# Fitting an antibody Fv to an acidic helical surface on acyl carrier protein

This site on a Bacteroidota acyl carrier protein posed a problem of mixed chemistry. Its helices carried many carboxylates, interspersed with lysines and exposed aliphatic side chains, so a binder had to cover greasy patches without stranding the charges beside them. Nothing was measured in a binding assay; every structure and effect described here came from a prediction model.

Target sequence: MENFKKTFDKLLIDTLGISQEDIKFDVHFTNDLGADSLDLVELTIEFEKVFKITIPDKDVEQLQTIGDVESYLKKQVELCLKY

Starting Fv: VH: EVQLLESGGGLVQPGGSLRLSCAASGFTLSGFAMSWVRQAPGKGLEWVSAIDGDGGNTYYADSVKGRFTISRDNSKNTLYLQMNSLRAEDTAVYYCAKARSLLAYWGQGTLVTVSS VL: DIQMTQSPSSLSASVGDRVTITCRASQSINKYLNWYQQKPGKAPKLLIYAADKLLSGVPSRFSGSGSGTDFTLTISSLQPEDFATYYCQQFDEYLVFTFGQGTKVEIK

Predicted structure:
């Protein structure tokens, strides 16, 4: 858990080409960061891989901001780690 | 629009050195994970090196470790591959690619020929 | 290192044939495998990502399957523009990739 935020931020930087200062709770992937559909696909895959979770397509549609994804991942990781 | 343009290829003798450049446009390179992939004439693709988005970690194939160095220059929006102690087996077209898992954006490639 | 072994290394087929290319990983890579098409003198082109997901704009005759160590690329009805070399690529490790040796698909 101590590595979650570091890992999360690194994936955003590496996939979206943003700086650490761009990583704010209310920042929108497409509207604020200009992420294209391929960027979002890659980001989703890497989150699933690194955090060892599955993100259903239905849930992906609801994850529009950095904060949405951070909150979602924290919950999913905690659920998976607890058995 | 993402565009990548490799340059710096050419003919070099065994044991020589060469620096490849990959000029990026349509995005700020320094924030992205980037890779070099090569292809010897008539052969398959071989991943060579990668650098993470903040430049803190670099990765190399065993075949080039200790001889090649990947780096970036933020002021020039350019990725580099410094190639030292070149061997005939390093002869290849060298591509740079944007992405950390899906290599969807590739440059045109630059040819490096290592021959006496 | 994770090694990727493709088979066959080459094949000859006619337009309309069903073509199957396999890729085996030296250890489980879950679903973290991509397929690329490459034509002579061109950079590779991503076709399928994460084993079975088709990239937008890629014809539906292409499909991928598999997980763990064994993966398959299928072209259901080969077209003239599909004569190319196909590569699998693992991305299970962080920023360390391995390509298969390639499968050259030639017209019979």
């Amino acid at each position: 858990m101590e590595n979650f935020k570091k890992t999360f931020d690194k994936l955003l930087i590496d996939t979206l080409g943003i700086s650490q200062e761009d990583i704010k709770f209310d920042v929108h992937f497409t509207n604020d960061l200009g992420a294209d559909s391929l960027d979002l696909v890659e980001l989703t895959i890497e989150f699933e891989k690194v955090f060892k979770i599955t993100i259903p397509d239905k849930d992906v549609e609801q994850l529009q901001t950095i904060g949405d994804v951070e909150s979602y991942l924290k919950k999913q990781v905690e659920l998976c780690l607890k058995y | 629009e993402v565009q990548l343009l490799e340059s710096g290829g050419g003919l070099v003798q065994p044991g020589g050195s060469l620096r490849l450049s990959c000029a990026a446009s349509g995005f700020t390179l320094s924030g992205f994970a980037m890779s070099w992939v090569r292809q010897a004439p008539g052969k398959g693709l071989e991943w060579v090196s990668a650098i993470d988005g903040d430049g803190g970690n670099t990765y190399y194939a065993d075949s080039v470790k200790g001889r090649f160095t990947i780096s970036r220059d933020n002021s020039k929006n350019t990725l580099y591959l410094q190639m030292n102690s070149l061997r005939a087996e390093d002869t290849a077209v060298y591509y740079c690619a944007k992405a950390r898992s899906l290599l969807a954006y590739w440059g045109q490639g630059t040819l490096v020929t290592v021959s006496s | 290192d994770i090694q990727m072994t493709q088979s066959p290394s080459s094949l000859s087929a006619s337009v309309g044939d069903r073509v199957t290319i396999t890729c085996r990983a030296s250890q489980s890579i879950n679903k973290y495998l991509n397929w690329y098409q490459q034509k002579p003198g061109k950079a590779p082109k991503l076709l399928i990502y994460a084993a079975d997901k088709l990239l937008s704009g890629v014809p539906s005759r292409f499909s991928g399957s598999g997980s763990g160590t064994d993966f398959t690329l299928t072209i259901s009805s080969l077209q003239p523009e599909d004569f190319a070399t196909y590569y699998c690529q693992q991305f299970d490790e962080y920023l360390v990739f391995t390509f298969g040796q390639g499968t050259k698909v030639e017209i019979k």

Numbering runs sequentially along each chain, without an antibody scheme. Binder residues are marked VH or VL, and unmarked residues belong to the target. Each mutant was built on and compared with the reference, the best design up to that point.

## The CDR3 loops and the light-chain aromatics

VL E93Y with Y94M, in CDR-L3, was predicted to be harmless, and the reference stayed. VL Glu93 had only grazed Lys49, whereas the tyrosine reached Val50. Meanwhile, VL Met94 abandoned the old tyrosine's contact with Lys10 and hydrogen bond to Asp14. Gains and losses may have cancelled.

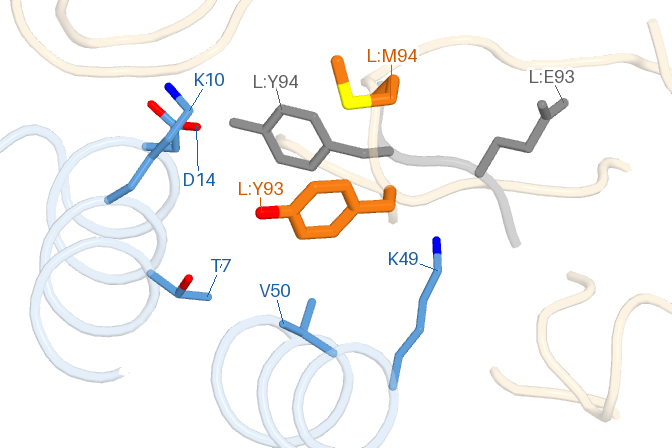
VL E93Y and Y94M near Lys10, Asp14, Lys49 and Val50, with old side chains gray, new ones orange and target residues blue. These views use one predicted model apiece and draw its polar contacts as dashes; a bond that most other predictions lack is treated as absent in the text.

VH L102A with A104R, in CDR-H3, was predicted to bind more tightly and became the reference. VH Ala102 gave up the leucine's contacts with Ile45 and most of its hold on Glu42. VH Arg104 kept the alanine's contact with Leu38 and added salt bridges to Asp36 and Asp39. A long cationic side chain suited that leucine flanked by acids, making arginine the likelier contributor, although neither mutation was tested alone.

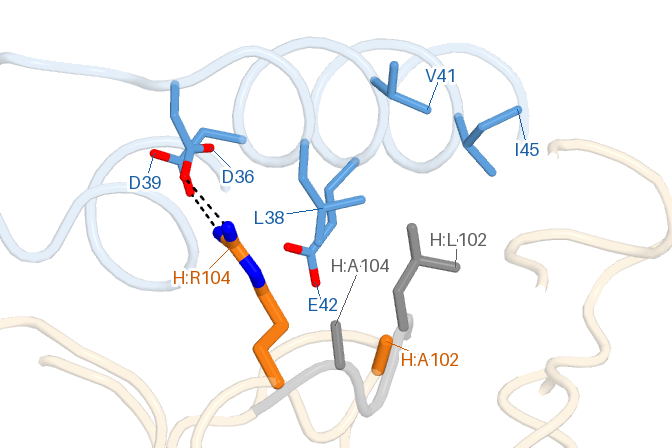
VH L102A and A104R beside Asp36, Leu38, Asp39, Glu42 and Ile45.

VL Y32A, in CDR-L1, ranked far lower. The tyrosine had rested against Ile45 and Lys49, and without it the Fv could not be placed reliably. A methyl group presumably could not replace a ring covering both an isoleucine and a lysine's hydrocarbon stem.

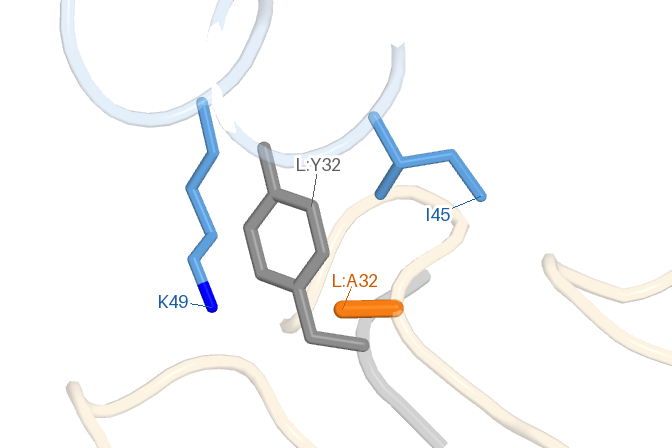
VL Y32A with Ile45 and Lys49.

VL F91G, in CDR-L3, was also computed to be strongly unfavorable. The phenylalanine had covered Ile45 while its backbone hydrogen-bonded to Lys49; the glycine mutant had no dependable binding geometry. Removing the ring probably cost nonpolar burial and may have loosened the loop.

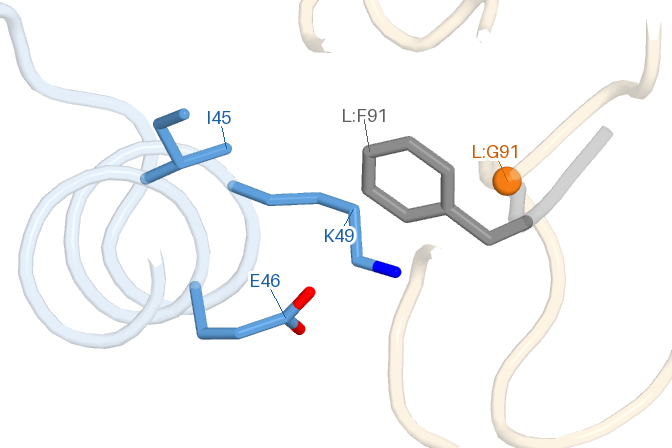
VL F91G near Ile45, Glu46 and Lys49.

## Around Asp14 and the adjoining loop

VH F32L, in CDR-H1, left predicted binding about the same and was not kept. Leucine retained the phenylalanine's contacts with Leu16 and Gly17 but lost Thr15, suggesting that this spot did not require an aromatic ring.

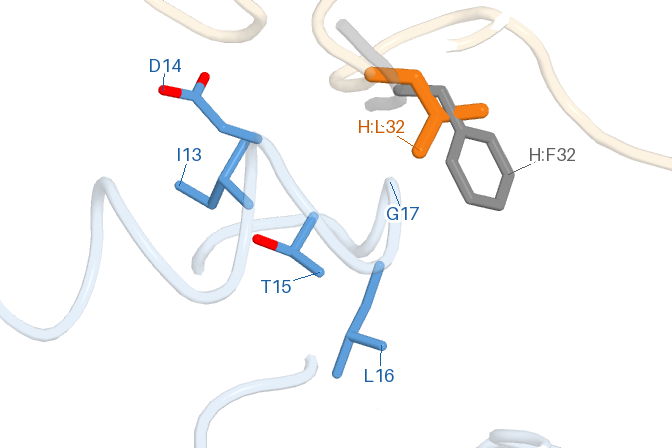
VH F32L beside Thr15, Leu16 and Gly17.

VL Y94D ranked higher and became the reference. The tyrosine had hydrogen-bonded to Lys10 and Asp14, while the aspartate lost both interactions and sat near the like-charged Glu46. These contacts did not explain the gain.

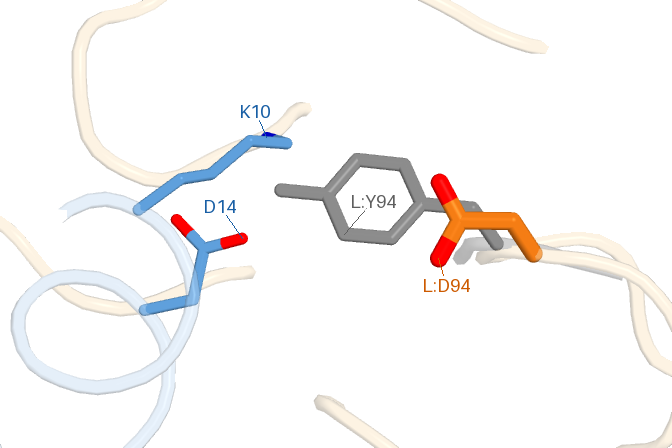
VL Y94D with Lys10 and Asp14.

## CDR-H3 and the Glu42 helix

With VH S101V, predicted binding was much weaker. The serine had hydrogen-bonded to Glu42 through both backbone and side chain. Valine touched Glu42, Ile45 and Glu46 but made neither bond, and VH Lys98 lost its links to Thr15 and Asp39. A small hydroxyl apparently suited this space between carboxylates better than a branched hydrocarbon.

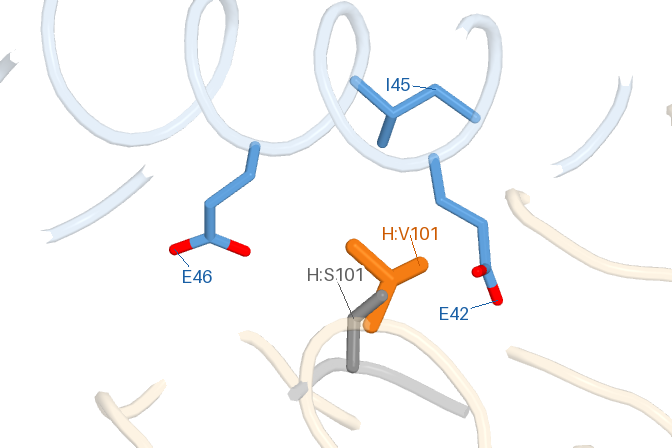
VH S101V among Glu42, Ile45 and Glu46.

Combining VH S101V with VL D94Y likewise ranked far lower. The restored tyrosine touched Leu11 and hydrogen-bonded to Asp14, but the valine again lacked the serine's bonds to Glu42. The previous mutant had shown that valine alone was enough for a large drop.

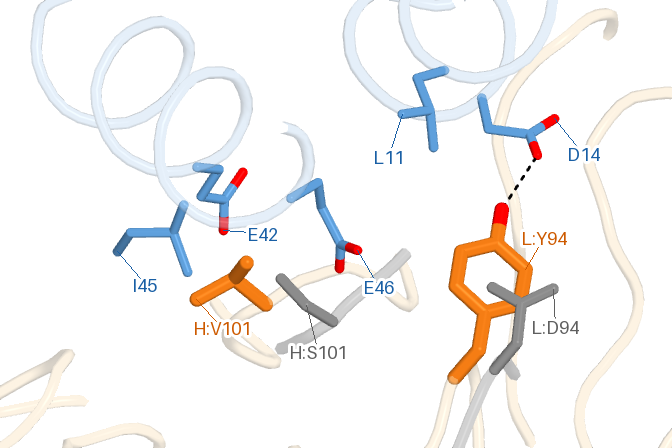
VH S101V and VL D94Y with Leu11, Asp14, Glu42 and Glu46.

VH G53S, in CDR-H2, together with VH R100G was predicted to be very harmful. VH Ser53 still hydrogen-bonded to Asp14, as the glycine backbone had. VH Arg100, however, had formed salt bridges to Asp14 and Glu46 and lain against Thr15 and Glu42, whereas its replacement scarcely reached the target.

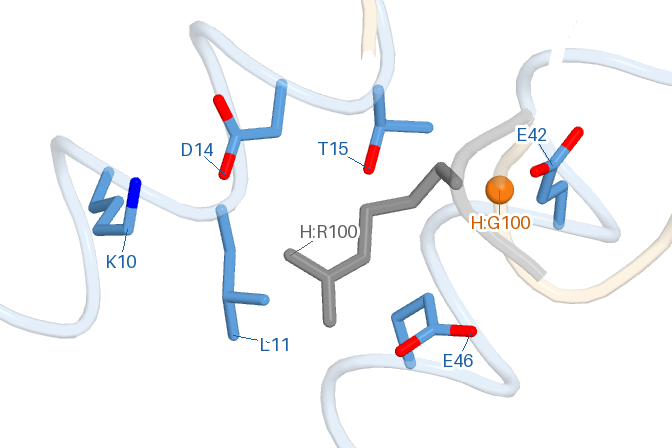
VH R100G with Asp14, Thr15, Glu42 and Glu46.

VH R100G alone was also predicted to bind much more weakly, so the serine was not needed for that loss. The salt bridges vanished, as did a backbone hydrogen bond between VH Ala33 and Asp14. In this reference, the arginine seemed to tie together two acidic parts of the site and steady neighboring contacts.

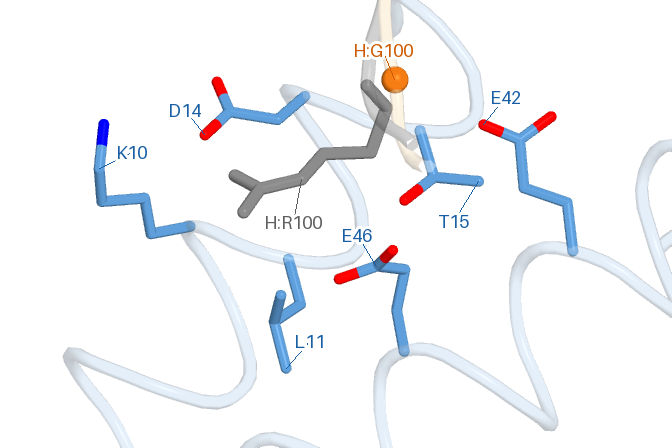
VH R100G near Lys10, Asp14, Glu42 and Glu46.

## The nonpolar strip from Leu38 to Ile45

VH S30L with the framework mutation VL Y49K ranked far lower. The serine had merely brushed Gly17, but the tyrosine had spanned Leu38, Val41, Glu42 and Ile45. The mutant yielded no trustworthy pose. Replacing a broad ring with a charge over mostly nonpolar surface was the more plausible cause, though the pair was never separated.

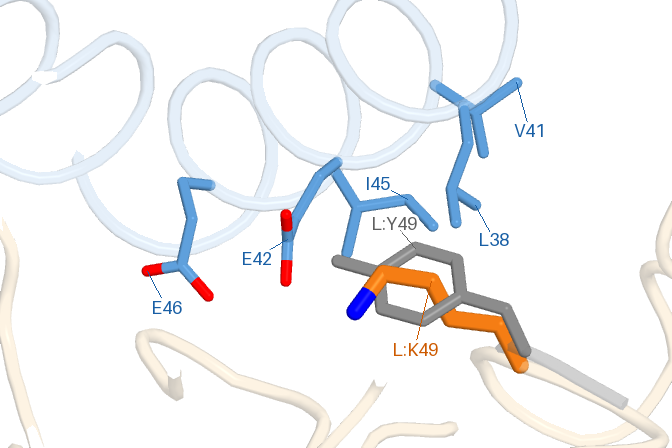
VL Y49K with Leu38, Val41, Glu42 and Ile45.

VH R100Q and R104Q, combined with VL A50G and L55M in CDR-L2, were computed to be highly unfavorable. The glutamines preserved the arginines' packing but lost the salt bridges to Asp14, Glu46, Asp36 and Asp39. VL Gly50 largely released Ile45, while VL Met55 still touched Leu38. Lost charge pairing was a reasonable explanation, but no single mutation could be blamed.

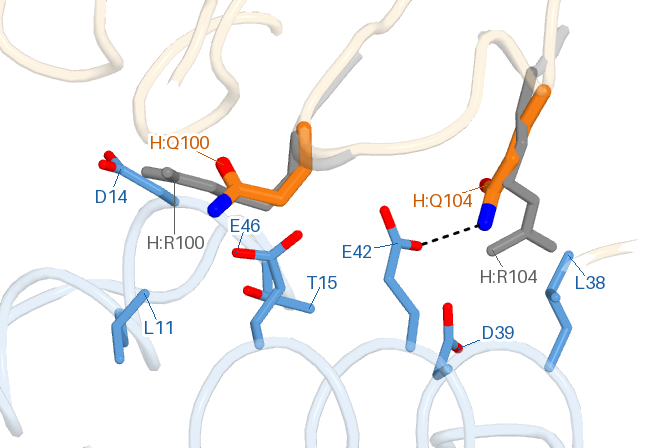
VH R100Q and R104Q near Asp14, Leu38, Asp39 and Glu46.

Predicted binding was far weaker with VL Y32S. As with alanine, removing the ring from Ile45 and Lys49 left the pose uncertain. A hydroxyl alone was evidently no substitute for the tyrosine's broad surface.

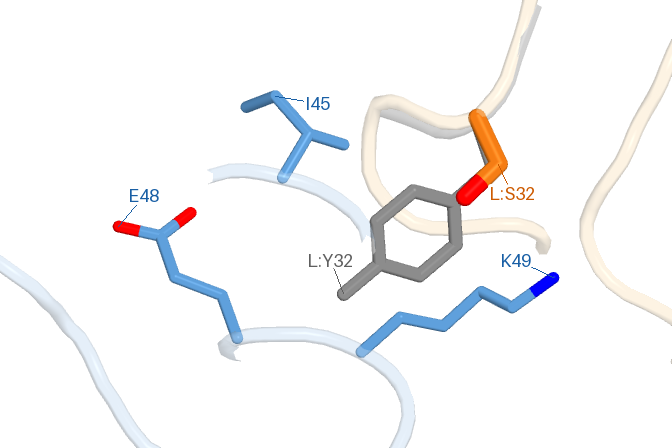
VL Y32S with Ile45, Glu48 and Lys49, the mutant laid onto the earlier design's pose.

## The heavy-chain loops from Lys10 to Glu42

VH F32P, R100G and A102M, together with VL D94Y, were predicted to be helpful and gave the new reference. VH Pro32 kept only the contact with Gly17, and VH Gly100 again lost the arginine's salt bridges. However, VH Met102 reached Leu38 and Glu42, with a backbone hydrogen bond to the latter, where alanine had hardly made contact. VL Tyr94 replaced an acid near Glu46 with a ring that touched Leu11, Asp14 and Glu46 and hydrogen-bonded to Asp14. VH Lys98 also switched its salt bridge from Asp39 to Glu42.

The tyrosine and methionine may have covered for the missing arginine, though neither was isolated. A mutation predicted to be very costly alone was thus accommodated among different neighbors.

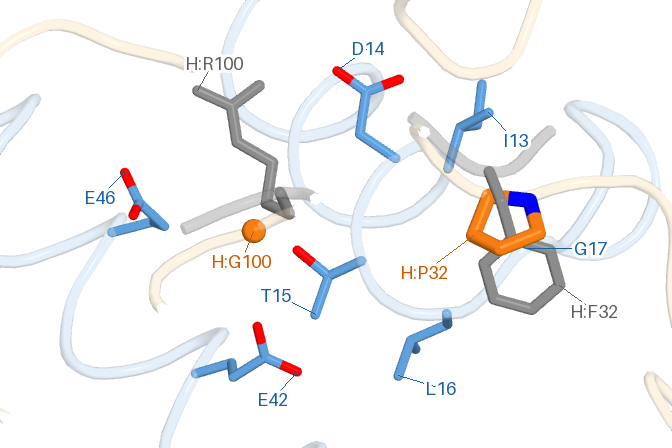
VH F32P and R100G with Asp14, Thr15, Gly17, Glu42 and Glu46.

VH D52W, in CDR-H2, with VL D92E ranked far lower. VL Glu92 kept the backbone hydrogen bond to Lys49. VH Trp52 lay against Asp14, removing a like-charge pairing but also the aspartate's salt bridge to Lys10. CDR-H1 lost contacts with Asp14 and Gly17 and met Gly34 and Ala35 instead, suggesting that the bulky ring had displaced the Fv, though it was not tested separately.

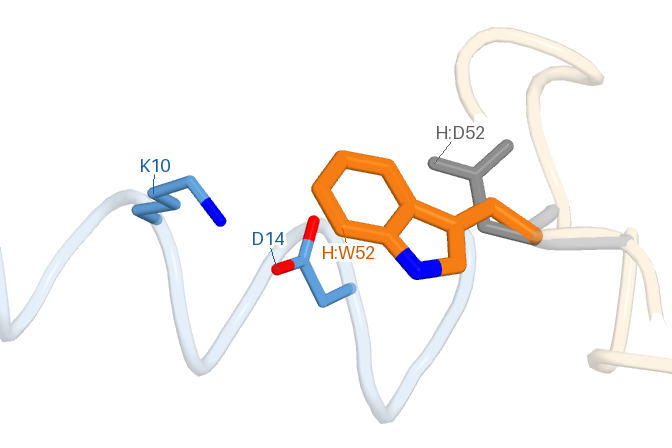
VH D52W with Lys10 and Asp14, the old binder laid onto the new pose.

VH P32E was predicted to bind more weakly and was dropped. Glutamate added a contact with Leu16 to the proline's contact with Gly17, but gained no salt bridge. Since phenylalanine, leucine and proline had all been accommodated here, an unpaired charge against this loop was a plausible cost.

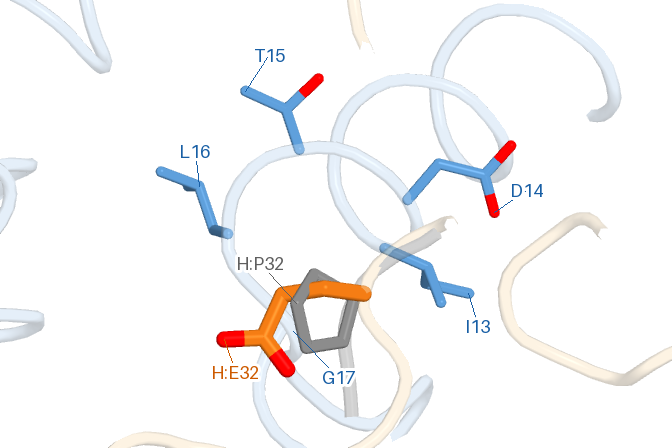
VH P32E beside Leu16 and Gly17.

## The whole interface

The best design overall carried VH F32P, R100G, L102M and A104R, with VL back at its starting sequence. It ranked far higher than the starting Fv, and its interface was predicted with confidence.

Final Fv: VH: EVQLLESGGGLVQPGGSLRLSCAASGFTLSGPAMSWVRQAPGKGLEWVSAIDGDGGNTYYADSVKGRFTISRDNSKNTLYLQMNSLRAEDTAVYYCAKAGSMLRYWGQGTLVTVSS VL: DIQMTQSPSSLSASVGDRVTITCRASQSINKYLNWYQQKPGKAPKLLIYAADKLLSGVPSRFSGSGSGTDFTLTISSLQPEDFATYYCQQFDEYLVFTFGQGTKVEIK

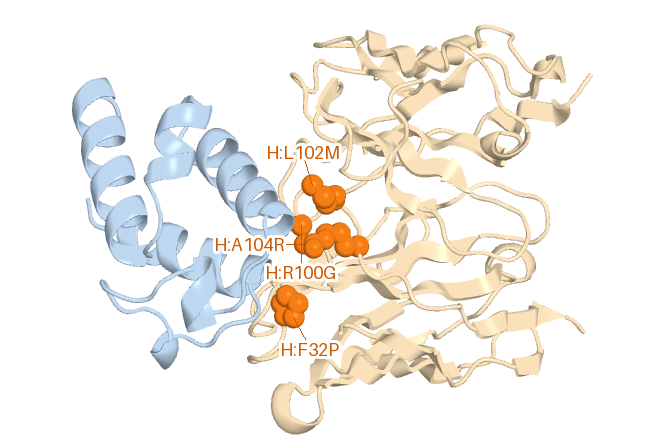
The final complex, with the target pale blue, the binder pale orange and side chains that differ from the start as orange spheres.

The predictions favored aromatic cover over Val41, Ile45 and Lys49. VL Tyr32 and Phe91 had the clearest support, with VL Tyr49 implicated by a double mutant. Along the acidic stretch, they favored a small hydrogen-bonding residue at VH 101 and cations at VH 98 and 104 facing Glu42, Asp36 and Asp39. A nonpolar VH Met102 beside Leu38 accompanied the best result.

Around Asp14 and Glu46, the higher-ranking designs supplied either VH Arg100 or VL Tyr94 as a partner, with glycine at VH 100 accommodated only in the combination that included the tyrosine. VH Asp52 paired with Lys10, and VH 32 suited an uncharged, nonpolar side chain.

The predictions argued against shrinking the light-chain rings, putting valine at VH 101 or an acid at VH 32, and, less certainly, adding bulk at VH 52 or stripping positive charge from CDR-H3 without supplying replacement contacts.